# A minibinder at the surface of UDP-3-O-acyl-N-acetylglucosamine deacetylase

The starting design was a 76-residue minibinder modelled against UDP-3-O-acyl-N-acetylglucosamine deacetylase, an enzyme of bacterial lipid A synthesis.

Target sequence: MIKQRTLKRIVQATGVGLHTGKKVTLTLRPAPANTGVIYRRTDLNPPVDFPADAKSVRDTMLCTCLVNEHDVRISTVEHLNAALAGLGIDNIVIEVNAPEIPIMDGSAAPFVYLLLDAGIDELNCAKKFVRIKETVRVEDGDKWAEFKPYNGFSLDFTIDFNHPAIDSSNQRYAMNFSADAFMRQISRARTFGFMRDIEYLQSRGLCLGGSFDCAIVVDDYRVLNEDGLRFEDEFVRHKMLDAIGDLFMCGHNIIGAFTAYKSGHALNNKLLQAVLAKQEAWEYVTFQDDAELPLAFKAPSAVLA

Starting binder sequence: GKLIVDLKNMSKEELIEFLDDILDNYPKNEYEGFDVAEVVYFQRPDIEDDYSDDDMRDLLIFLMDQQGIDYEDINQ

Predicted structure:
């Protein structure tokens, strides 16, 4: 039986809130089978829980946050959620003492290391996957995203960034998912922002945690970070990182082929909701034997050491 | 057409409604990284609590300019 996963131990880290610029304490806790992913704000009294759910993602066209029925929010969840998807963590409680997850370096890599430091524990309950059975496609103007049936998890993402720092050959990335591929090829890809935007926002008391430490920072001509890019195609790799996190908002790893053109958080979430709403397009599956499990979701041997 | 605004005579409540309309119609960043409008949306409660009416007007002008909105403020 392929089992659900949680953490072995409680782990804690601190980082900077992108919006507030304040120290944020992040605590990751093991959770029982069938808990799912729960984000928790402990700065509120009583504390407030935000179960990860595709319908709880509030997309106001511009950002990803989880919202409850009282319009209470937790923001900047996407990179941690991508790390959970990458390592196949099904059950976890994520506590923060702030309205936001710390930005860290603007990638998923710090969260991957934190999860690995906690260790991965298997629970005596079958791991459910969402298997795509039919093609589902969503569009927004010239932007689109789709799932197709495929015995694995593949991602193919295309951007169309008109920027001197982004060569035309660096606008598309495709990969067959595995935990090893996610960690090596995707997890270190950072988010980005324009220097003029960071400067303006900070002059207005906003985005106080924004820095070269938490993002790729560009102007109209070039990358401004002293050490440059981590990958020549880091921008499209980060878009794929975000898509992996967005798709994991259903609480399950997905078996299917994801293809996207100029997609983002909103359209990724729209696709996920369109899939889930169409009952014939997907099913829950479990696996009794590791040999039946798609290679995409086999445990990474190097990481478990 | 040209958007006609009267920023000087808007109440704080009217300025906030206009901010919400701007954010709802804000063109997506073609790079889809975070940007000014994304941060403004997340920190909107802080803006509501902490900004003066003049700070709100300055922010609205900045957002309209960044979006390339063709507007005229009838008090200028």
């Amino acid at each position: 039986m392929i089992k659900q996963r949680t953490l072995k131990r409680i782990v804690q880290a601190t980082g900077v809130g992108l919006h507030t610029g304040k120290k944020v304490t992040l605590t990751l806790r093991p959770a029982p089978a069938n808990t799912g992913v729960i984000y928790r704000r402990t700065d509120l009294n009583p504390p407030v829980d935000f179960p990860a759910d595709a319908k709880s993602v509030r997309d106001t066209m511009l950002c990803t946050c989880l919202v409850n029925e009282h319009d209470v929010r937790i923001s900047t969840v996407e990179h941690l959620n991508a790390a959970l998807a990458g390592l196949g963590i099904d059950n976890i409680v994520i506590e923060v003492n702030a309205p936001e997850i710390p930005i860290m370096d603007g990638s998923a890599a710090p969260f991957v290391y934190l999860l690995l430091d906690a260790g991965i524990d298997e629970l005596n309950c079958a791991k459910k996957f969402v298997r795509i059975k039919e093609t589902v496609r969503v569009e927004d103007g010239d932007k689109w995203a789709e799932f197709k049936p495929y015995n694995g998890f593949s991602l193919d993402f295309t951007i169309d960034f008109n920027h001197p720092a982004i060569d035309s050959s660096n606008q598309r990335y495709a990969m067959n998912f595995s935990a090893d591929a996610f960690m090596r090829q995707i997890s270190r890809a950072r988010t980005f922002g324009f220097m003029r935007d960071i400067e303006y926002l900070q002059s207005r008391g906003l985005c106080l945690g924004g820095s070269f430490d938490c993002a790729i920072v560009v102007d109209d001509y070039r990358v401004l970070n002293e050490d440059g890019l981590r990958f020549e195609d880091e921008f499209v790799r980060h878009k794929m990182l975000d898509a992996i996190g967005d798709l994991f908002m259903c609480g399950h790893n997905i078996i299917g082929a994801f293809t996207a053109y100029k997609s983002g958080h909103a359209l990724n979430n729209k696709l996920l909701q369109a899939v889930l709403a169409k009952q014939e397009a997907w099913e829950y599956v479990t696996f009794q034997d590791d040999a039946e499990l798609p290679l995409a979701f086999k445990a990474p041997s190097a990481v478990l050491a | 057409g040209k958007l006609i605004v009267d920023l000087k005579n808007m109440s704080k409540e009217e300025l906030i409604e206009f901010l919400d309309d701007i954010l709802d119609n804000y063109p997506k960043n073609e790079y889809e990284g975070f940007d000014v409008a994304e941060v403004v949306y997340f920190q909107r409660p802080d803006i509501e609590d902490d900004y003066s009416d003049d700070d709100m007007r300055d922010l609205l002008i900045f957002l309209m300019d960044q979006q390339g909105i063709d507007y005229e403020d009838i008090n200028q």

The binder's second helix lay across the target's His19, Leu62, Leu201 and Cys207. The preceding loop reached target Phe161 and Phe194, while the third helix met target Asp197, Tyr200 and Arg204. All structures and effects described here came from computation, with none measured by experiment. Each variant was built on, and compared with, the best design so far, called the reference.

## 1. F34I and F62Y

Binder Phe34, in the loop, rested on target Leu18, Cys207 and Ala215; Phe62, in the third helix, lay against target Tyr200. With both swaps, predicted affinity increased, and the variant became the reference.

Ile34 packed on target Leu18 and Ile198 and made a backbone-to-backbone hydrogen bond with Phe192, perhaps because a smaller side chain let the loop settle closer. Tyr62 kept its ring contact and added a hydrogen bond to target Asp197. Either swap could have supplied the gain.

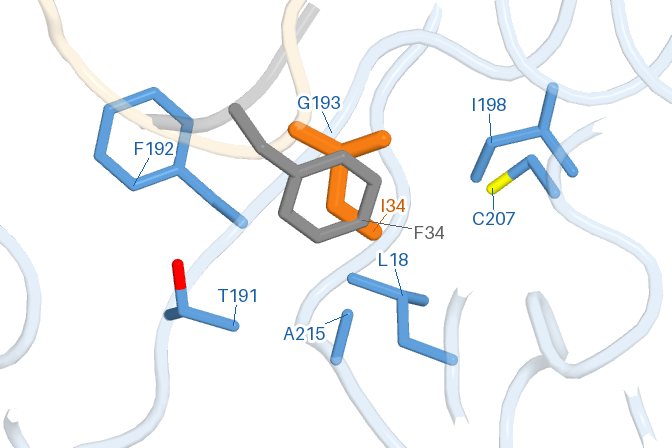
F34I near target Leu18, Phe192 and Ile198, with the old side chain gray, the new one orange and target residues blue. Throughout, dashed lines are the polar contacts of just the one model drawn; only those that persist from model to model count as bonds in the text.

## 2. E30D and E38M

Binder Glu30, in the loop, touched target Lys143 and formed a salt bridge with Lys262. Glu38, in the second helix, packed against target Leu62 and Cys63. The variant ranked far lower and was discarded.

No reliable binding mode emerged. Shortening one acidic side chain or removing the other's charge could have been responsible.

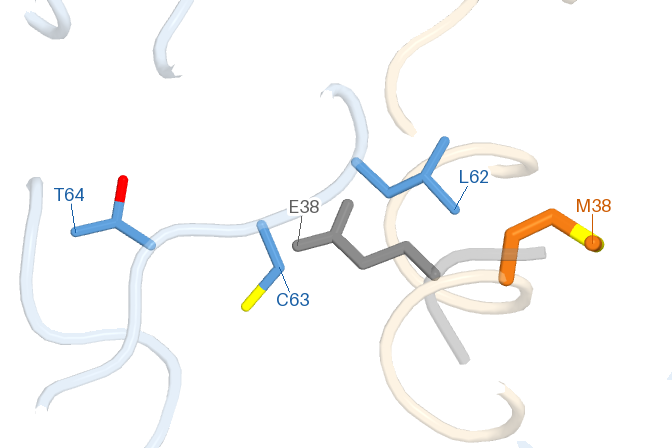
E38M beside target Leu62, Cys63 and Thr64.

## 3. L23I and E38F

Binder Leu23, in the first helix, and Glu38 both touched target Leu62, with Glu38 also reaching Cys63. Predicted affinity was much lower, so the reference stood.

Again the binder could not be placed with confidence. Both failures had put a hydrophobic residue at position 38, suggesting a need for polarity there, although each included a second swap.

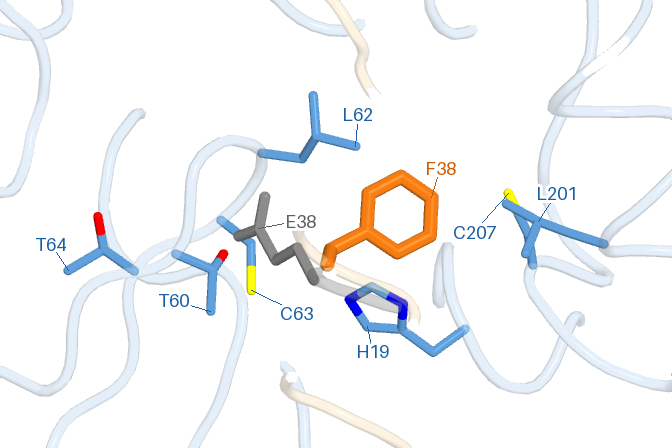
E38F among target residues including Thr60, Leu62, Cys63 and Thr64.

## 4. E30D and Q66F

The shortening of binder Glu30, which contacted target Lys143 and Lys262, was now paired with a swap at third-helix Gln66, hydrogen-bonded to target Asp197. This variant outperformed the reference in silico and replaced it.

Asp30 formed its salt bridge with Lys143, Phe66 packed against Asp197, and binder Glu38 gained a hydrogen bond to target Thr64. Binder Glu32 and Leu59 lost some packing. The credit could not be divided, but the tolerance of Asp30 pointed toward E38M as the trouble in variant 2.

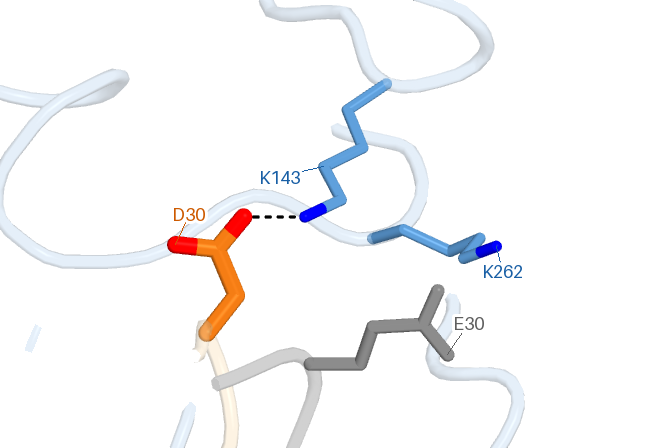
E30D with target Lys143 and Lys262.

## 5. Y31F and F42G

Binder Tyr31, in the loop, sat against target Phe161, Phe192 and Phe194. Phe42, in the second helix, covered target His19, Ser75 and Pro99. The predicted effect was strongly negative, and neither swap was kept.

Phe31 extended its contacts to target Ile166 and Phe235, but Gly42 only grazed the surface, and binder Tyr62 and Phe66 lost their interactions with target Asp197. Removing the ring at 42 was the likelier cause, since glycine offers no side-chain packing and tends to destabilize helices.

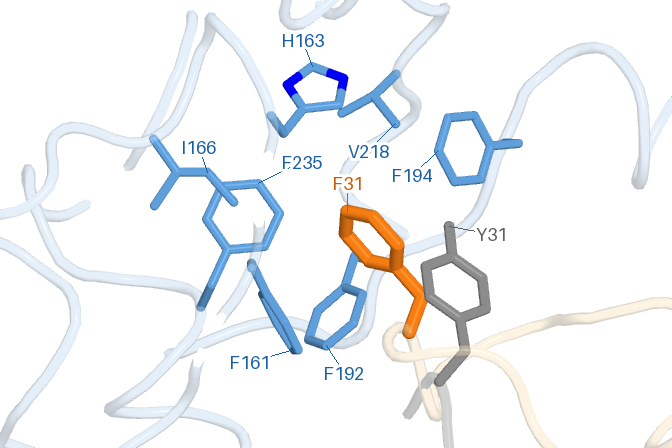
Y31F near target Phe161, Ile166, Phe192, Phe194 and Phe235.

## 6. V36M and Q67Y

Binder Val36, in the second helix, packed on target Asp197 and Leu201, whereas Gln67, in the third, had no consistent partner. Predicted affinity decreased sharply, leaving the reference unchanged.

The modelled complex was too uncertain to interpret. Methionine may have been too long for valine's space, though Tyr67 could not be ruled out.

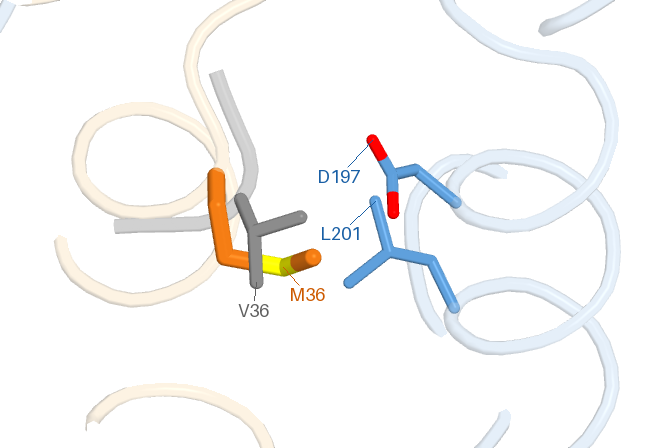
V36M next to target Asp197 and Leu201.

## 7. Y31W and Y41K

Binder Tyr31 touched target Phe161, Phe192 and Phe194. Tyr41, in the second helix, lay on target Leu62 and Arg73 and hydrogen-bonded to the arginine. The variant greatly underperformed in silico and was dropped.

It had no dependable pose. Tryptophan may have crowded the loop, or lysine may have been repelled by the similarly charged Arg73.

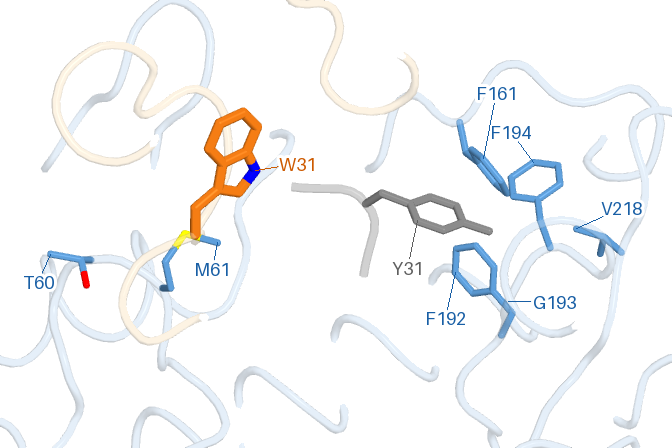
Y31W, laid onto the earlier design's pose, near target Phe161, Phe192 and Phe194.

## 8. Q43F

Binder Gln43, in the second helix, hydrogen-bonded to the backbone of target His19 and Cys207 and packed on His19 and Leu206. This lone swap ranked far lower and was not retained.

No convincing complex was predicted. Phenylalanine's ring cannot make those hydrogen bonds, so it probably left the target's backbone groups without a partner.

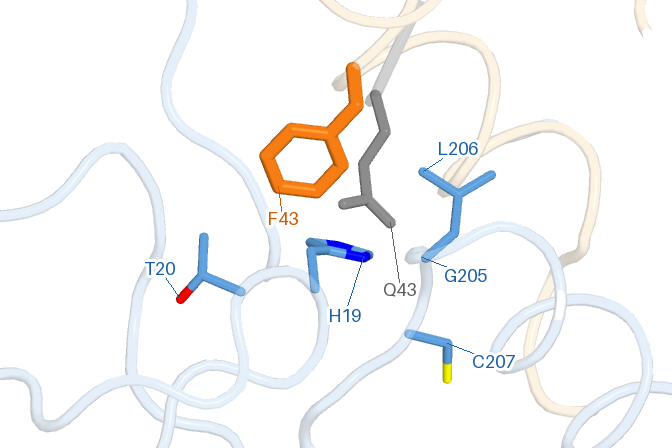
Q43F beside target His19, Leu206 and Cys207.

## 9. K28I and G33L

In the loop, binder Lys28 packed on target Met61 and hydrogen-bonded to its backbone, while Gly33 brushed target Thr191 and Phe192. Predicted affinity fell steeply, and the reference remained.

The binder's placement became uncertain. Glycine permits tight approaches and backbone angles that leucine does not, making G33L a plausible, though unisolated, cause.

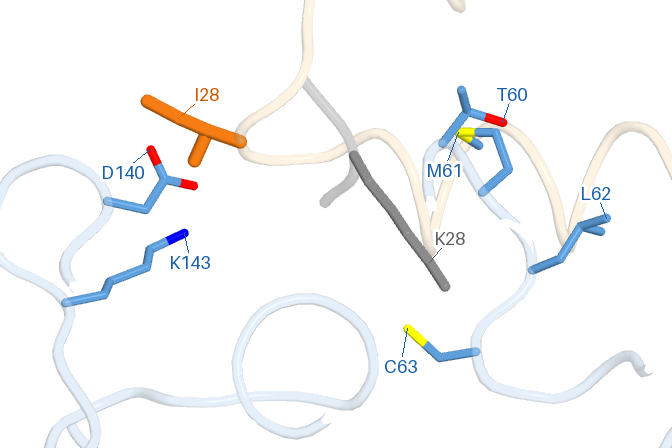
K28I, laid onto the earlier design's pose, near target Thr60, Met61 and Leu62.

## 10. Q43H

Binder Gln43, with its hydrogen bonds to the backbone of target His19 and Cys207, was this time changed to histidine. Predicted affinity was higher, making this the new reference.

His43 preserved both the bonding and the packing. Nearby, binder Val39 reached target Leu206 and Phe42 reached Thr20, although binder Tyr31 and Tyr51 lost some packing. The contrast with phenylalanine suggested that this site accepted a ring provided it could hydrogen-bond.

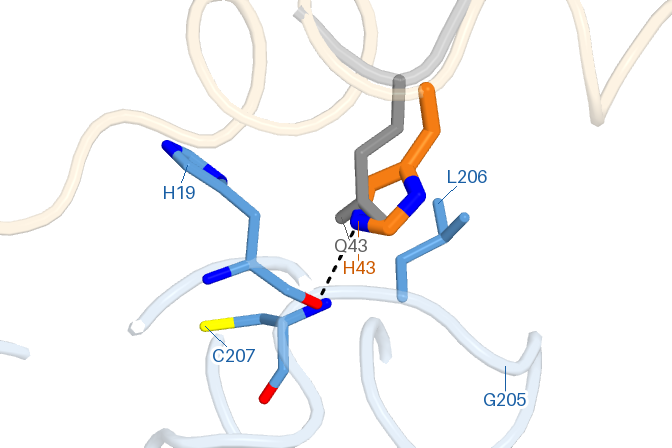
Q43H with target His19, Gly205, Leu206 and Cys207.

## 11. S11T and Y31Q

Binder Ser11 lay in a loop without lasting target contact, and Tyr31 by now packed only on target Phe161. The predicted effect was positive, and both swaps were carried forward.

Gln31 hydrogen-bonded to the backbone of target Asp160 and packed on Asp160 and Lys262. Binder Gly33 and Tyr41 gained backbone hydrogen bonds with target Phe192 and Arg73, respectively. Because Thr11 made no steady contact, the flexible, polar glutamine was the more probable contributor.

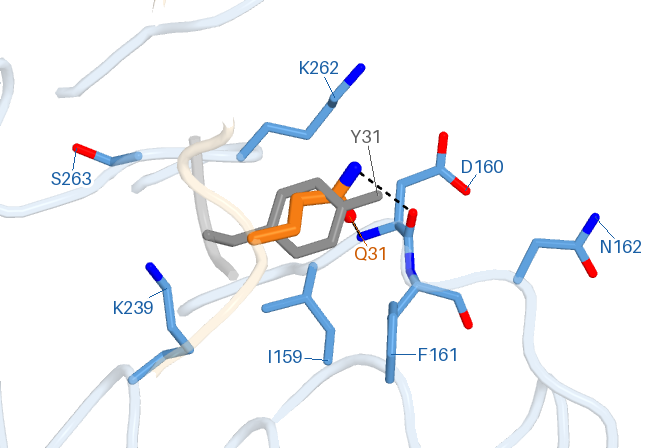
Y31Q near target Asp160, Phe161 and Lys262.

## 12. E32A and Y51L

Binder Glu32 packed on target Phe192 and Phe194, close to the like charge of Asp197. Tyr51, in a later loop, hydrogen-bonded to the backbone of target Arg204. The variant ranked lower and was set aside.

Both new side chains made only glancing contact, and binder Asp55 lost its salt bridge to Arg204. These losses apparently outweighed any relief of charge repulsion and a new backbone hydrogen bond between binder Leu59 and target Tyr200.

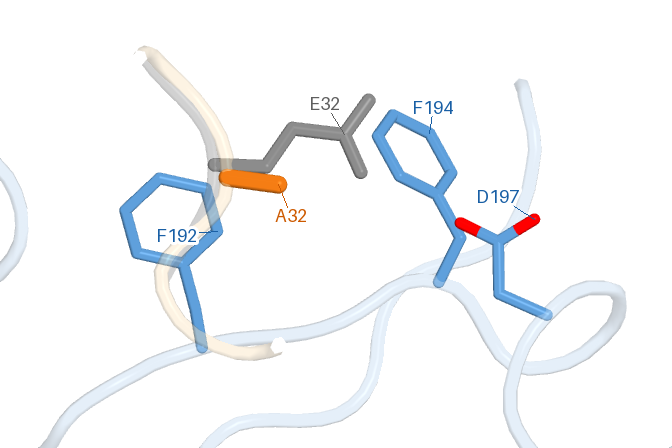
E32A near target Phe192, Phe194 and Asp197.

## 13. P27H

Binder Pro27, in the loop after the first helix, had no persistent target contact. Predicted affinity was essentially unchanged, and the swap was not adopted.

His27 likewise found no partner, which probably explained the neutral result, although binder Ile34 regained contact with target Leu18.

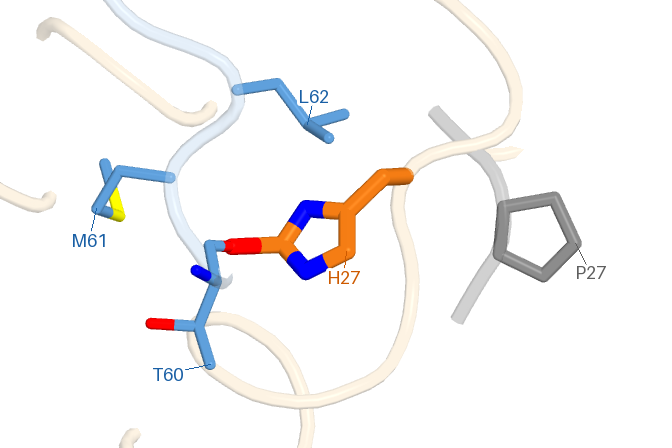
P27H near target Thr60, Met61 and Leu62.

## 14. D24E and K28G

Binder Asp24, in the first helix, formed a salt bridge with target Arg58, and Lys28 rested on target Met61. The variant ranked about level with the reference, which was kept.

Neither new residue held a steady contact, suggesting that these interactions were dispensable. That also strengthened the suspicion of G33L in variant 9.

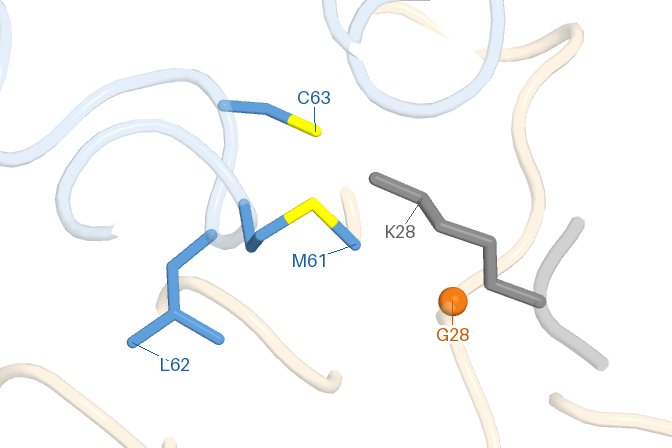
K28G near target Met61, Leu62 and Cys63.

## What the target favored

Variant 11 was the best overall, ranking far above the start with a confidently predicted interface. It carried S11T, E30D, Y31Q, F34I, Q43H, F62Y and Q66F.

Final binder sequence: GKLIVDLKNMTKEELIEFLDDILDNYPKNDQEGIDVAEVVYFHRPDIEDDYSDDDMRDLLIYLMDFQGIDYEDINQ

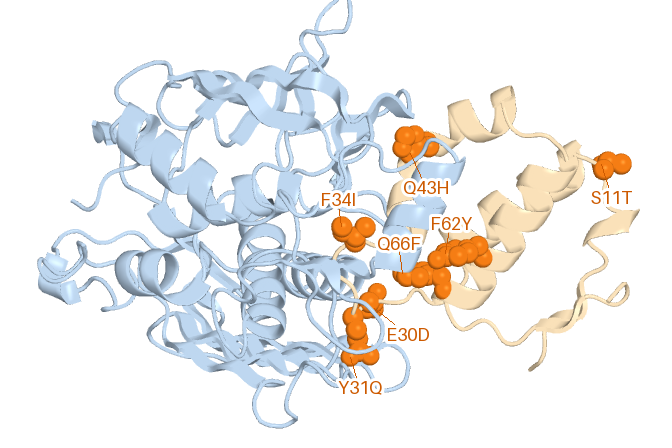
The final complex, with the target pale blue, the binder pale orange and side chains that differ from the start shown as orange spheres.

The predictions favored a second helix combining packing with polar contacts. The clearest preference was at binder position 43, for a side chain able to hydrogen-bond to the backbone of target His19 and Cys207, with histidine best of those tried. Around it, the best design kept compact valines at 36 and 39, glutamate at 38, and aromatic rings at 41 and 42.

In the loop, the favored pattern was an acid at 30 facing target Lys143, glutamine at 31, and glycine and isoleucine at 33 and 34, bonded through their backbones to target Phe192. Farther along, binder Tyr51, Asp55 and Asp58 engaged target Arg204, while Tyr62 and Phe66 met Asp197. Positions 24, 27 and 28 appeared more permissive.

The predictions argued against phenylalanine at 43. More tentatively, since these swaps came in pairs, they disfavored hydrophobic residues at 38, added bulk at 31, 33 or 36, a positive charge at 41, and stripping away the side chains that engaged the target at 32, 42 and 51.